# A nanobody against Streptomyces RelE

The binder covers a patch of beta sheet on RelE, an addiction module toxin from Streptomyces, along with the side of an adjoining helix. The patch has a hydrophobic middle and a polar, charged rim. Every complex described here is a model, and every binding outcome is predicted from those models rather than measured.

Target sequence: MSEAFFSDAAEKILRELTRSEQAAVESVRRALEDDPDPEHARGLPDADPRSESHVVELLPEQTGGRGISVVYRYSQDLDAALILWLIAGP

Starting nanobody: EVQLVESGGGLVQPGGSLTLSCAASGFSSLFDLMAWYRQAPGKKRELVAGVLDGGDTFYMDSVKGRFTISRDNAKNSVYLQMNSLRAEDTAVYYCAAGSDEDPSVLYWGQGTLVTVSS

Here is the predicted structure of the unmutated complex.
Amino acid sequence: MSEAFFSDAAEKILRELTRSEQAAVESVRRALEDDPDPEHARGLPDADPRSESHVVELLPEQTGGRGISVVYRYSQDLDAALILWLIAGP
Amino acid sequence: EVQLVESGGGLVQPGGSLTLSCAASGFSSLFDLMAWYRQAPGKKRELVAGVLDGGDTFYMDSVKGRFTISRDNAKNSVYLQMNSLRAEDTAVYYCAAGSDEDPSVLYWGQGTLVTVSS
């Protein structure tokens, strides 16, 4: 089972979101634990030198509020995801 | 007062390249997040790429492999190298910056127009 965590910075941002926005972000965190497909989840190539980080976009319809970008990093070696930052809005 | 100033926009042919720059001033600390957004006519402003002060970068799927974001902390600047440009990349590009000291606030630049047309 993969584990997914919020960084300290992401947690600060999370606390300022509405309850519905927080719930939508928590659903992303749980999705990362539940279906990671660790080596190839979400389509990143193993040898991509451009980024080890990914973004999940939540639409306002999904959050009940602002659109939210969830920025995370996945470690295949640790089988763990770290949510690095949350961007709420525009 | 915080100011973000974009430059480098222009007209370019499909398949061409362009480098956008954004210089930040008026903030006493290093921004935790610097990012590029874009807004095409009739569409909402969307995230293109971002970089965190720790060096982590992220991109929307449609620009991965074509665009590279970087930052120069000594110059308080962020750059977007855009290669293999397509007509759908035509937009006003905005620089954005954020800090965990006020995490609900993004600072925005005025925008720079990129037109990809033959």

Numbering is sequential along each chain and follows no antibody scheme. At the start, binder Leu33, Leu52 and Phe58 cover target Val71, Leu84, Trp85 and Ile87, while CDR3 meets the helix at target Lys12, Ile13 and Glu16. Each variant is made from, and compared with, the best design so far, called the parent sequence.

## CDR2 and the helix beside the sheet

Think of T57R/S104G as a predicted upgrade to binding. Binder Thr57 only grazes target Ser51 and Ser53. Arg57 lies along target Arg50 and hydrogen-bonds to its backbone despite their shared charge, while its own backbone bonds to target Ser51, Glu52 and Ser53. In CDR3, Gly104 gives up the serine's hydrogen bond to target Glu16. The new CDR2 bonds may outweigh that loss, but neither edit is tested alone. Both are carried forward.

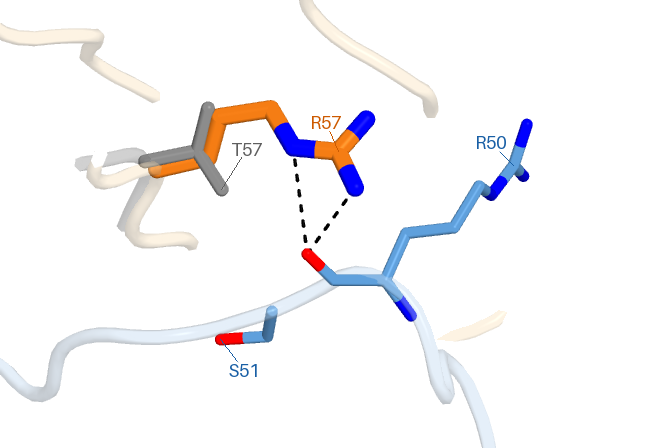
T57R beside target Arg50 and Ser51, with the old side chain gray, the new one orange and target residues blue. These views use one predicted model apiece and draw its polar contacts as dashes; the discussion ignores those that don't recur across predictions.

It would seem that L52F leaves predicted affinity far lower. Binder Leu52 rests on target Leu84 and Trp85, and with phenylalanine there the binder has no reliable placement. The larger, stiffer ring may be hard to accommodate in this parent sequence, which stays as it is.

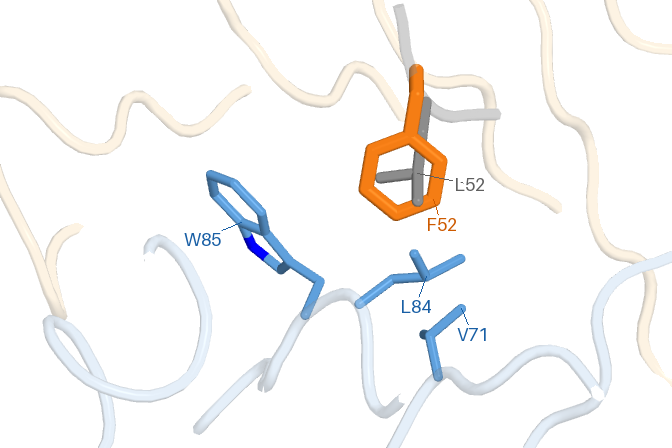
L52F near target Val71, Leu84 and Trp85.

For D100E, the computed effect on binding is roughly null. Like Asp100, binder Glu100 touches target Ala9 and Trp85 and forms a salt bridge with target Lys12, though it no longer packs against that lysine. Keeping the charge appears to make the extra length tolerable. The edit is not adopted here.

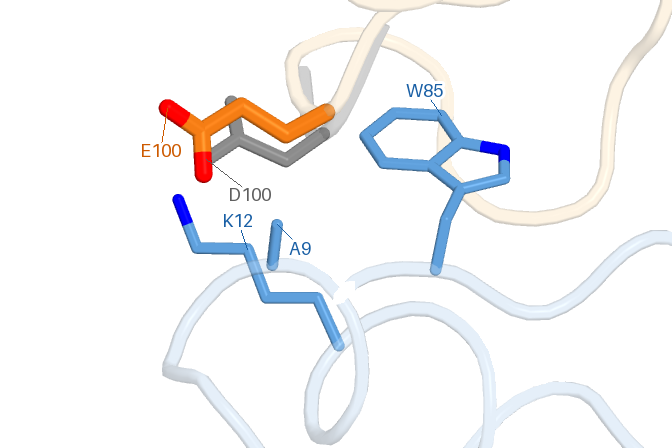
D100E near target Ala9, Lys12 and Trp85.

What L33R/D100L does, basically, is sharply reduce predicted binding. The edits put a charge where binder Leu33 meets target Trp85 and Ile87, and remove the acid that pairs with target Lys12. Either mismatch could explain why no dependable complex emerges, and both edits are dropped.

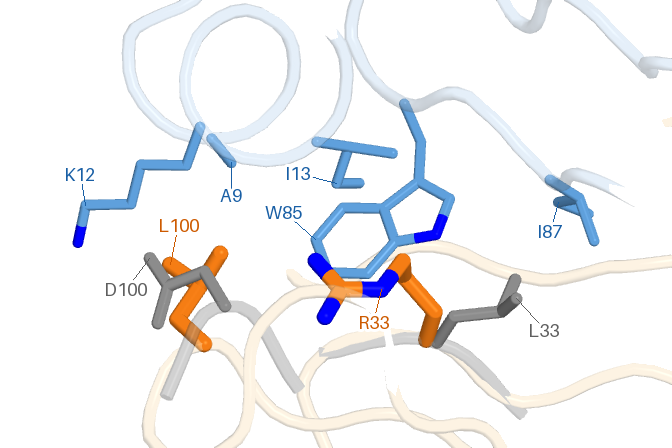
L33R/D100L laid onto the earlier design's pose, with target Ala9, Lys12, Ile13, Trp85 and Ile87.

As long as L52F/P103E is included, the binder is expected to fall far short of the parent sequence. Besides repeating the ring at binder position 52, this variant replaces Pro103, which nestles against target Lys12, Ile13 and Glu16. A glutamate might repel Glu16, but the pose is uncertain and L52F alone is already very costly in this background.

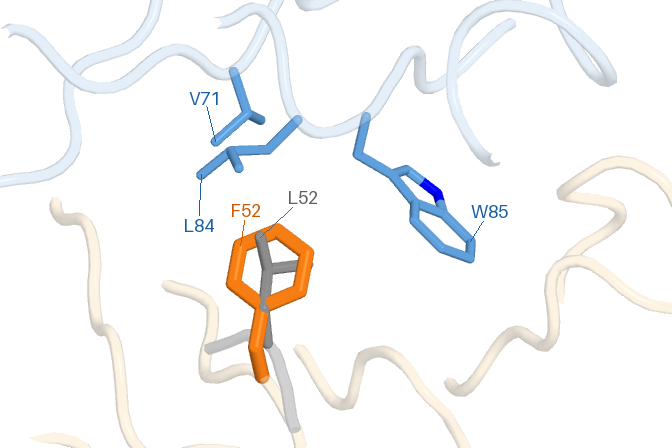
The L52F edit of this variant, near target Val71, Leu84 and Trp85.

## Around target Trp85

If G98E is introduced, the predicted verdict for binding is improvement. Binder Gly98 hardly reaches target Trp85, whereas Glu98 packs against it and hydrogen-bonds to it. A carboxylate can accept a bond from the indole NH while the carbons behind it cover the ring, which plausibly explains the gain. Binder Phe58 also picks up contact with target Ile87. G98E joins the parent sequence.

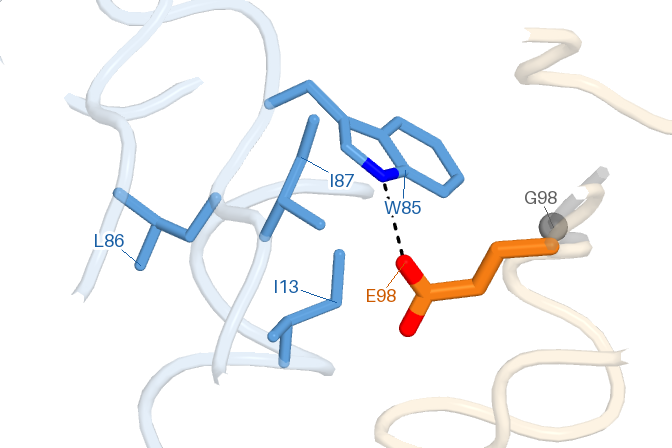
G98E among target Ile13, Trp85, Leu86 and Ile87.

Think of D56M/G104W as a large downgrade to modelled binding, with no trustworthy pose. Binder Asp56 hydrogen-bonds to target Ser53 and forms a salt bridge with target Arg73, roles that methionine is ill suited to fill. Tryptophan also adds bulk where binder Gly104 skims target Ile13. The two effects cannot be separated, and neither edit is kept.

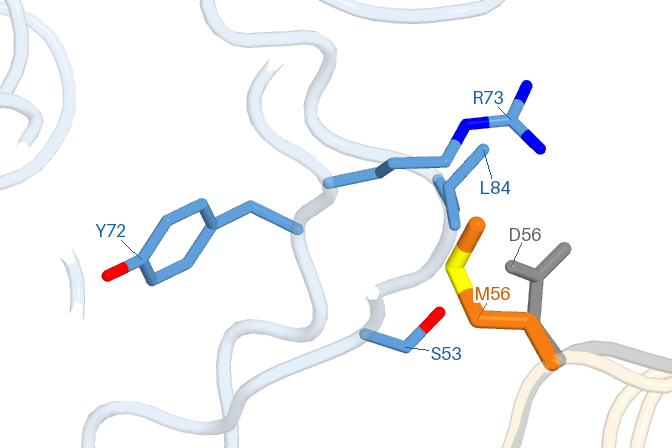
D56M laid onto the earlier design's pose, with target Ser53, Tyr72, Arg73 and Leu84.

It would seem that P103F leaves computed affinity much lower. Binder Pro103 fits against target Lys12, Ile13 and Glu16, while the phenylalanine variant finds no settled position. Hydrophobicity alone seems insufficient here; proline's compact ring and restrained backbone may shape CDR3 to the helix.

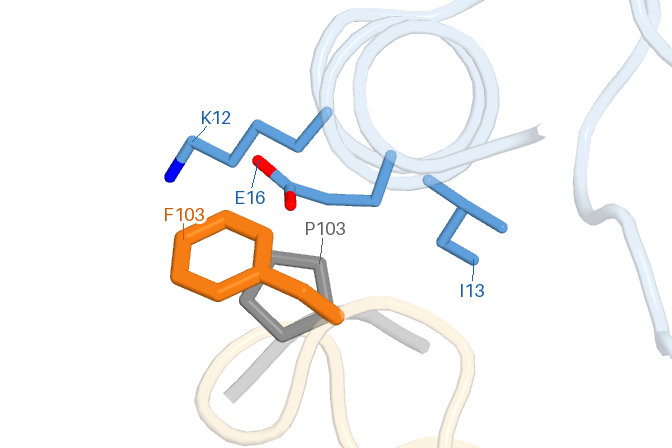
P103F beside target Lys12, Ile13 and Glu16.

For L52M/L106N, the predicted effect on binding is strongly unfavorable. Methionine is more flexible than the binder leucine lying on target Leu84 and Trp85, and asparagine puts a polar amide where binder Leu106 meets target Ile87. Either could loosen the hydrophobic packing, though the model is too uncertain to show how.

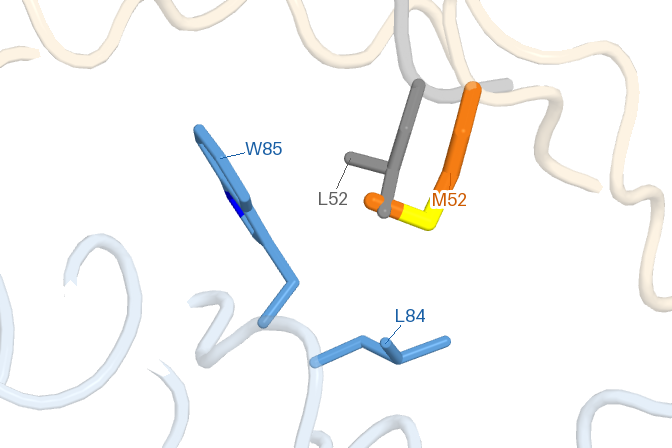
L52M beside target Leu84 and Trp85.

## The sheet and its polar rim

What L52T/D56E does is cut expected binding steeply, leaving the complex poorly defined. Threonine offers target Leu84 and Trp85 less hydrophobic surface than leucine does. Glutamate keeps the charge of binder Asp56 but may overshoot target Ser53 and Arg73. The parent sequence is unchanged.

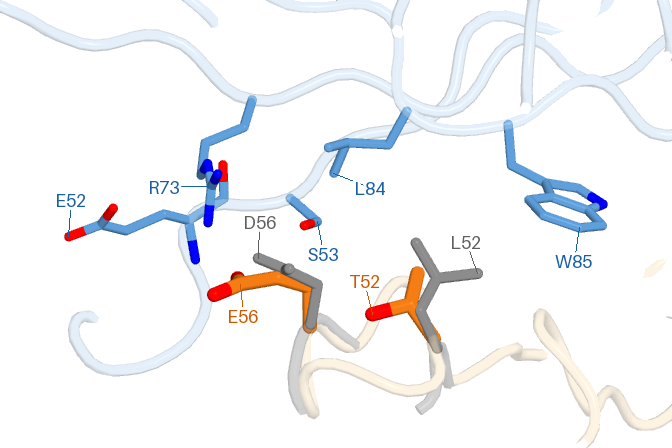
L52T/D56E laid onto the earlier design's pose, with target Glu52, Ser53, Arg73, Leu84 and Trp85.

With P103N included, the binder is predicted to trail the parent sequence by a wide margin. The proline's contacts with the target helix give way to no clear arrangement. Since a small polar residue fares as badly as a large aromatic one, proline's particular shape is probably what matters.

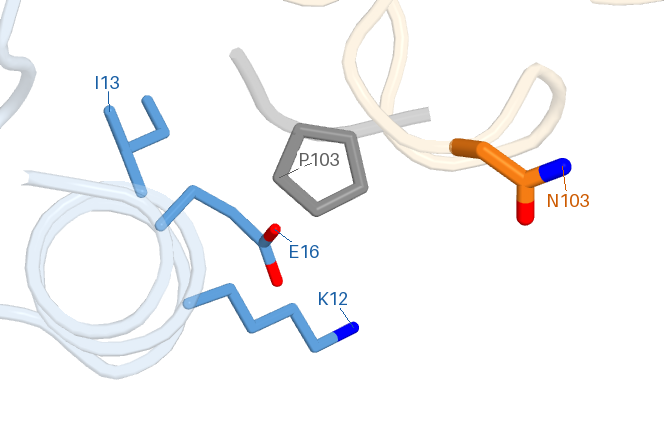
P103N laid onto the earlier design's pose, with target Lys12, Ile13 and Glu16.

If D56T is introduced, the computed verdict is severe impairment of binding. This variant isolates binder position 56, and it cannot be placed reliably. Threonine can hydrogen-bond, but it has no charge to offer target Arg73, and its branched shape may not reproduce the aspartate's bond to target Ser53.

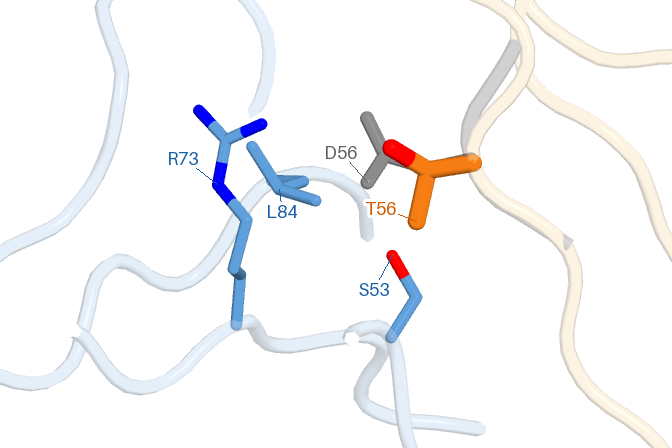
D56T laid onto the earlier design's pose, with target Ser53, Arg73 and Leu84.

Think of L52V/E98D as a major downgrade to predicted binding. Each edit preserves chemical character while shortening a binder side chain that touches target Trp85. Lost reach is a reasonable explanation, although there is no firm pose to check and either edit could be responsible.

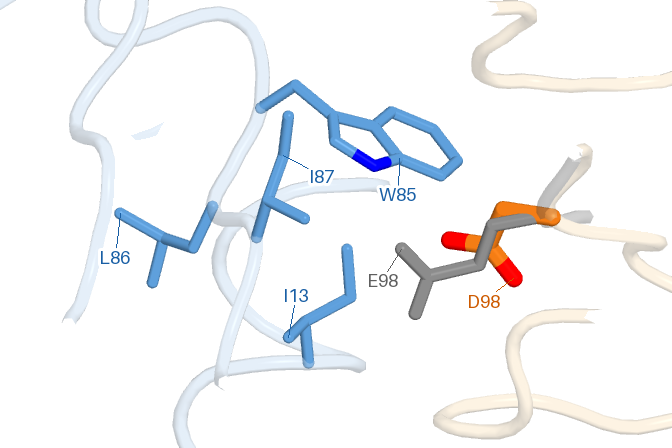
E98D laid onto the earlier design's pose, with target Ile13, Trp85, Leu86 and Ile87.

It would seem that L52W/F58N leaves modelled affinity far lower. Binder Phe58 spreads across target Ser53, His54, Val55, Val71 and Ile87, a surface that a small amide is unlikely to cover. Tryptophan may also crowd target Leu84 and Trp85. No convincing complex results.

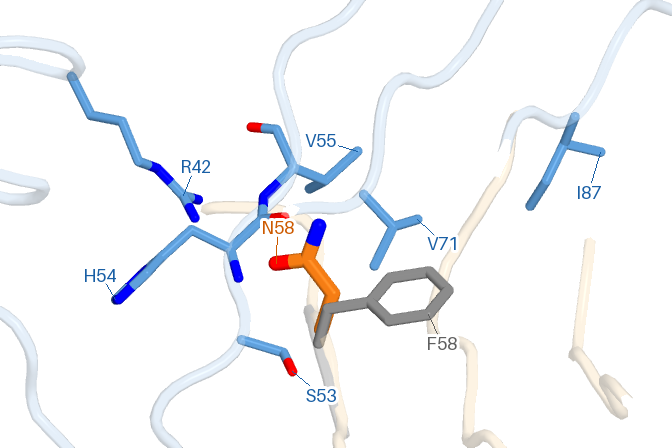
F58N among target Arg42, Ser53, His54, Val55, Val71 and Ile87.

For Y59D/E98L, the expected effect on binding is highly unfavorable, and the pose is unresolved. Leucine cannot make the hydrogen bond that binder Glu98 forms with target Trp85. Binder Tyr59 only brushes target Val55, but exchanging its ring for a charge could also contribute. Neither edit is kept.

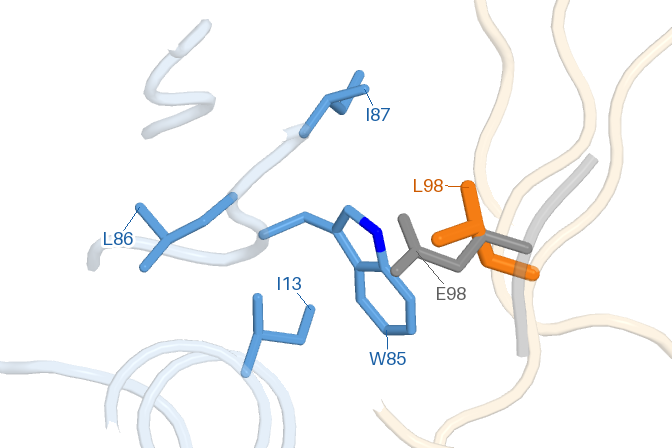
E98L among target Ile13, Trp85, Leu86 and Ile87.

## Where CDR2 and CDR3 flank target Trp85

What L52F/D100E does, basically, is boost predicted binding. Binder Phe52 keeps the leucine's contacts with target Leu84 and Trp85 and also reaches target Val71. Binder Glu100 stays on target Ala9 and Trp85 but lacks the salt bridge to Lys12.

CDR2 contacts shift as well. Binder Asp56 leaves target Leu84 and bonds to the backbone of target Glu52, close to its like charge. Binder Arg57 loses a salt bridge with target Asp48, and binder Phe58 comes off target Ile87.

Earlier, L52F alone is very damaging and D100E alone is neutral. The ring may therefore depend on binder Glu100, on the Glu98 acquired since, or on both; the contacts do not settle which. Both edits enter the parent sequence.

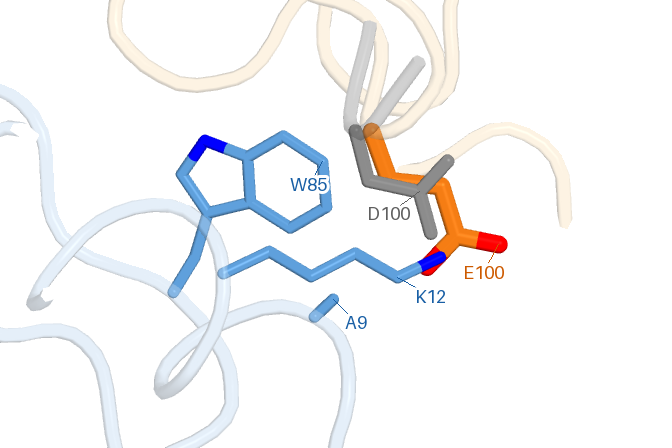
The D100E edit of this variant, near target Ala9, Lys12 and Trp85.

As long as S99T is included, the binder is predicted to underperform the parent sequence. Serine and threonine both make only glancing contact with target Trp85, so the contacts do not explain the loss. The binder keeps Ser99.

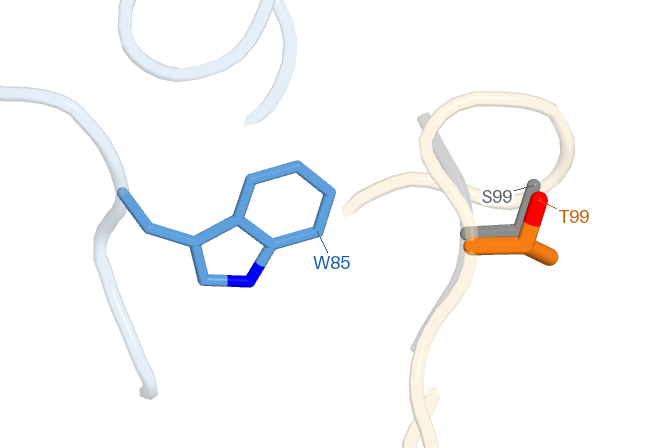
S99T beside target Trp85.

If F52W/D56N is introduced, the modelled verdict is heavy impairment of binding, with no dependable placement. Tryptophan may be too large for the site formed by target Val71, Leu84 and Trp85. Asparagine replaces an acceptor oxygen with a donor group, which could upset the bonds from binder Asp56 to target Glu52 and Ser53. Both edits are dropped.

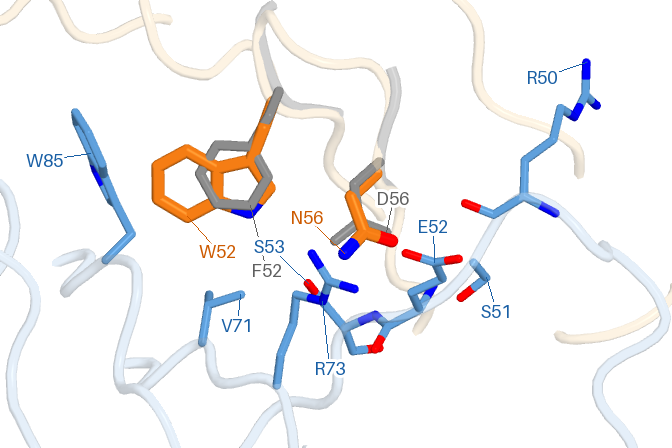
F52W/D56N laid onto the earlier design's pose, with target Arg50, Ser51, Glu52, Ser53, Val71, Arg73 and Trp85.

## The whole interface

The best design carries L52F/T57R/G98E/D100E/S104G. It is predicted to bind far better than the starting nanobody, and its interface is modelled with confidence.

Final sequence: EVQLVESGGGLVQPGGSLTLSCAASGFSSLFDLMAWYRQAPGKKRELVAGVFDGGDRFYMDSVKGRFTISRDNAKNSVYLQMNSLRAEDTAVYYCAAESEEDPGVLYWGQGTLVTVSS

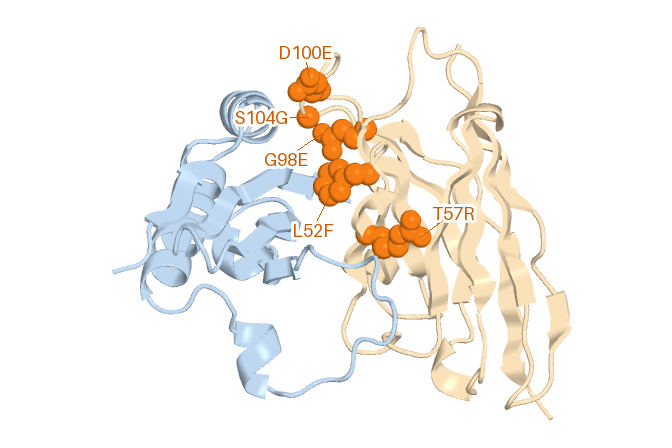
The final complex, with the target pale blue, the binder pale orange and the side chains that differ from the start as orange spheres.

The predictions favor a binder that surrounds target Trp85 and covers the hydrophobic sheet beside it. Binder Leu33, Phe52, Phe58 and Leu106 supply that cover, and Glu98 adds a long acidic side chain that hydrogen-bonds to the tryptophan. Binder position 52 suits leucine, with phenylalanine favored only in the variant that also has Glu98 and Glu100.

At the rim, the models favor the binder's short, acidic Asp56 beside target Ser53 and its compact Pro103 against the helix. Binder Arg57 and Gly104 are supported as a pair. Position 100 accepts either acid, and its salt bridge to target Lys12 appears dispensable. Framework Tyr37, Arg45 and Trp108 touch target Pro90 but remain untested.

The clearest things to avoid, by prediction, are replacing binder Pro103 or Asp56 and putting threonine at position 99. Paired edits also caution against charged or polar residues at binder positions 33, 58 and 106, tryptophan or small side chains at 52, and a shorter or nonpolar residue at 98. These preferences can depend on the rest of the binder, so an edit disfavored in one parent sequence may deserve another look in a different one.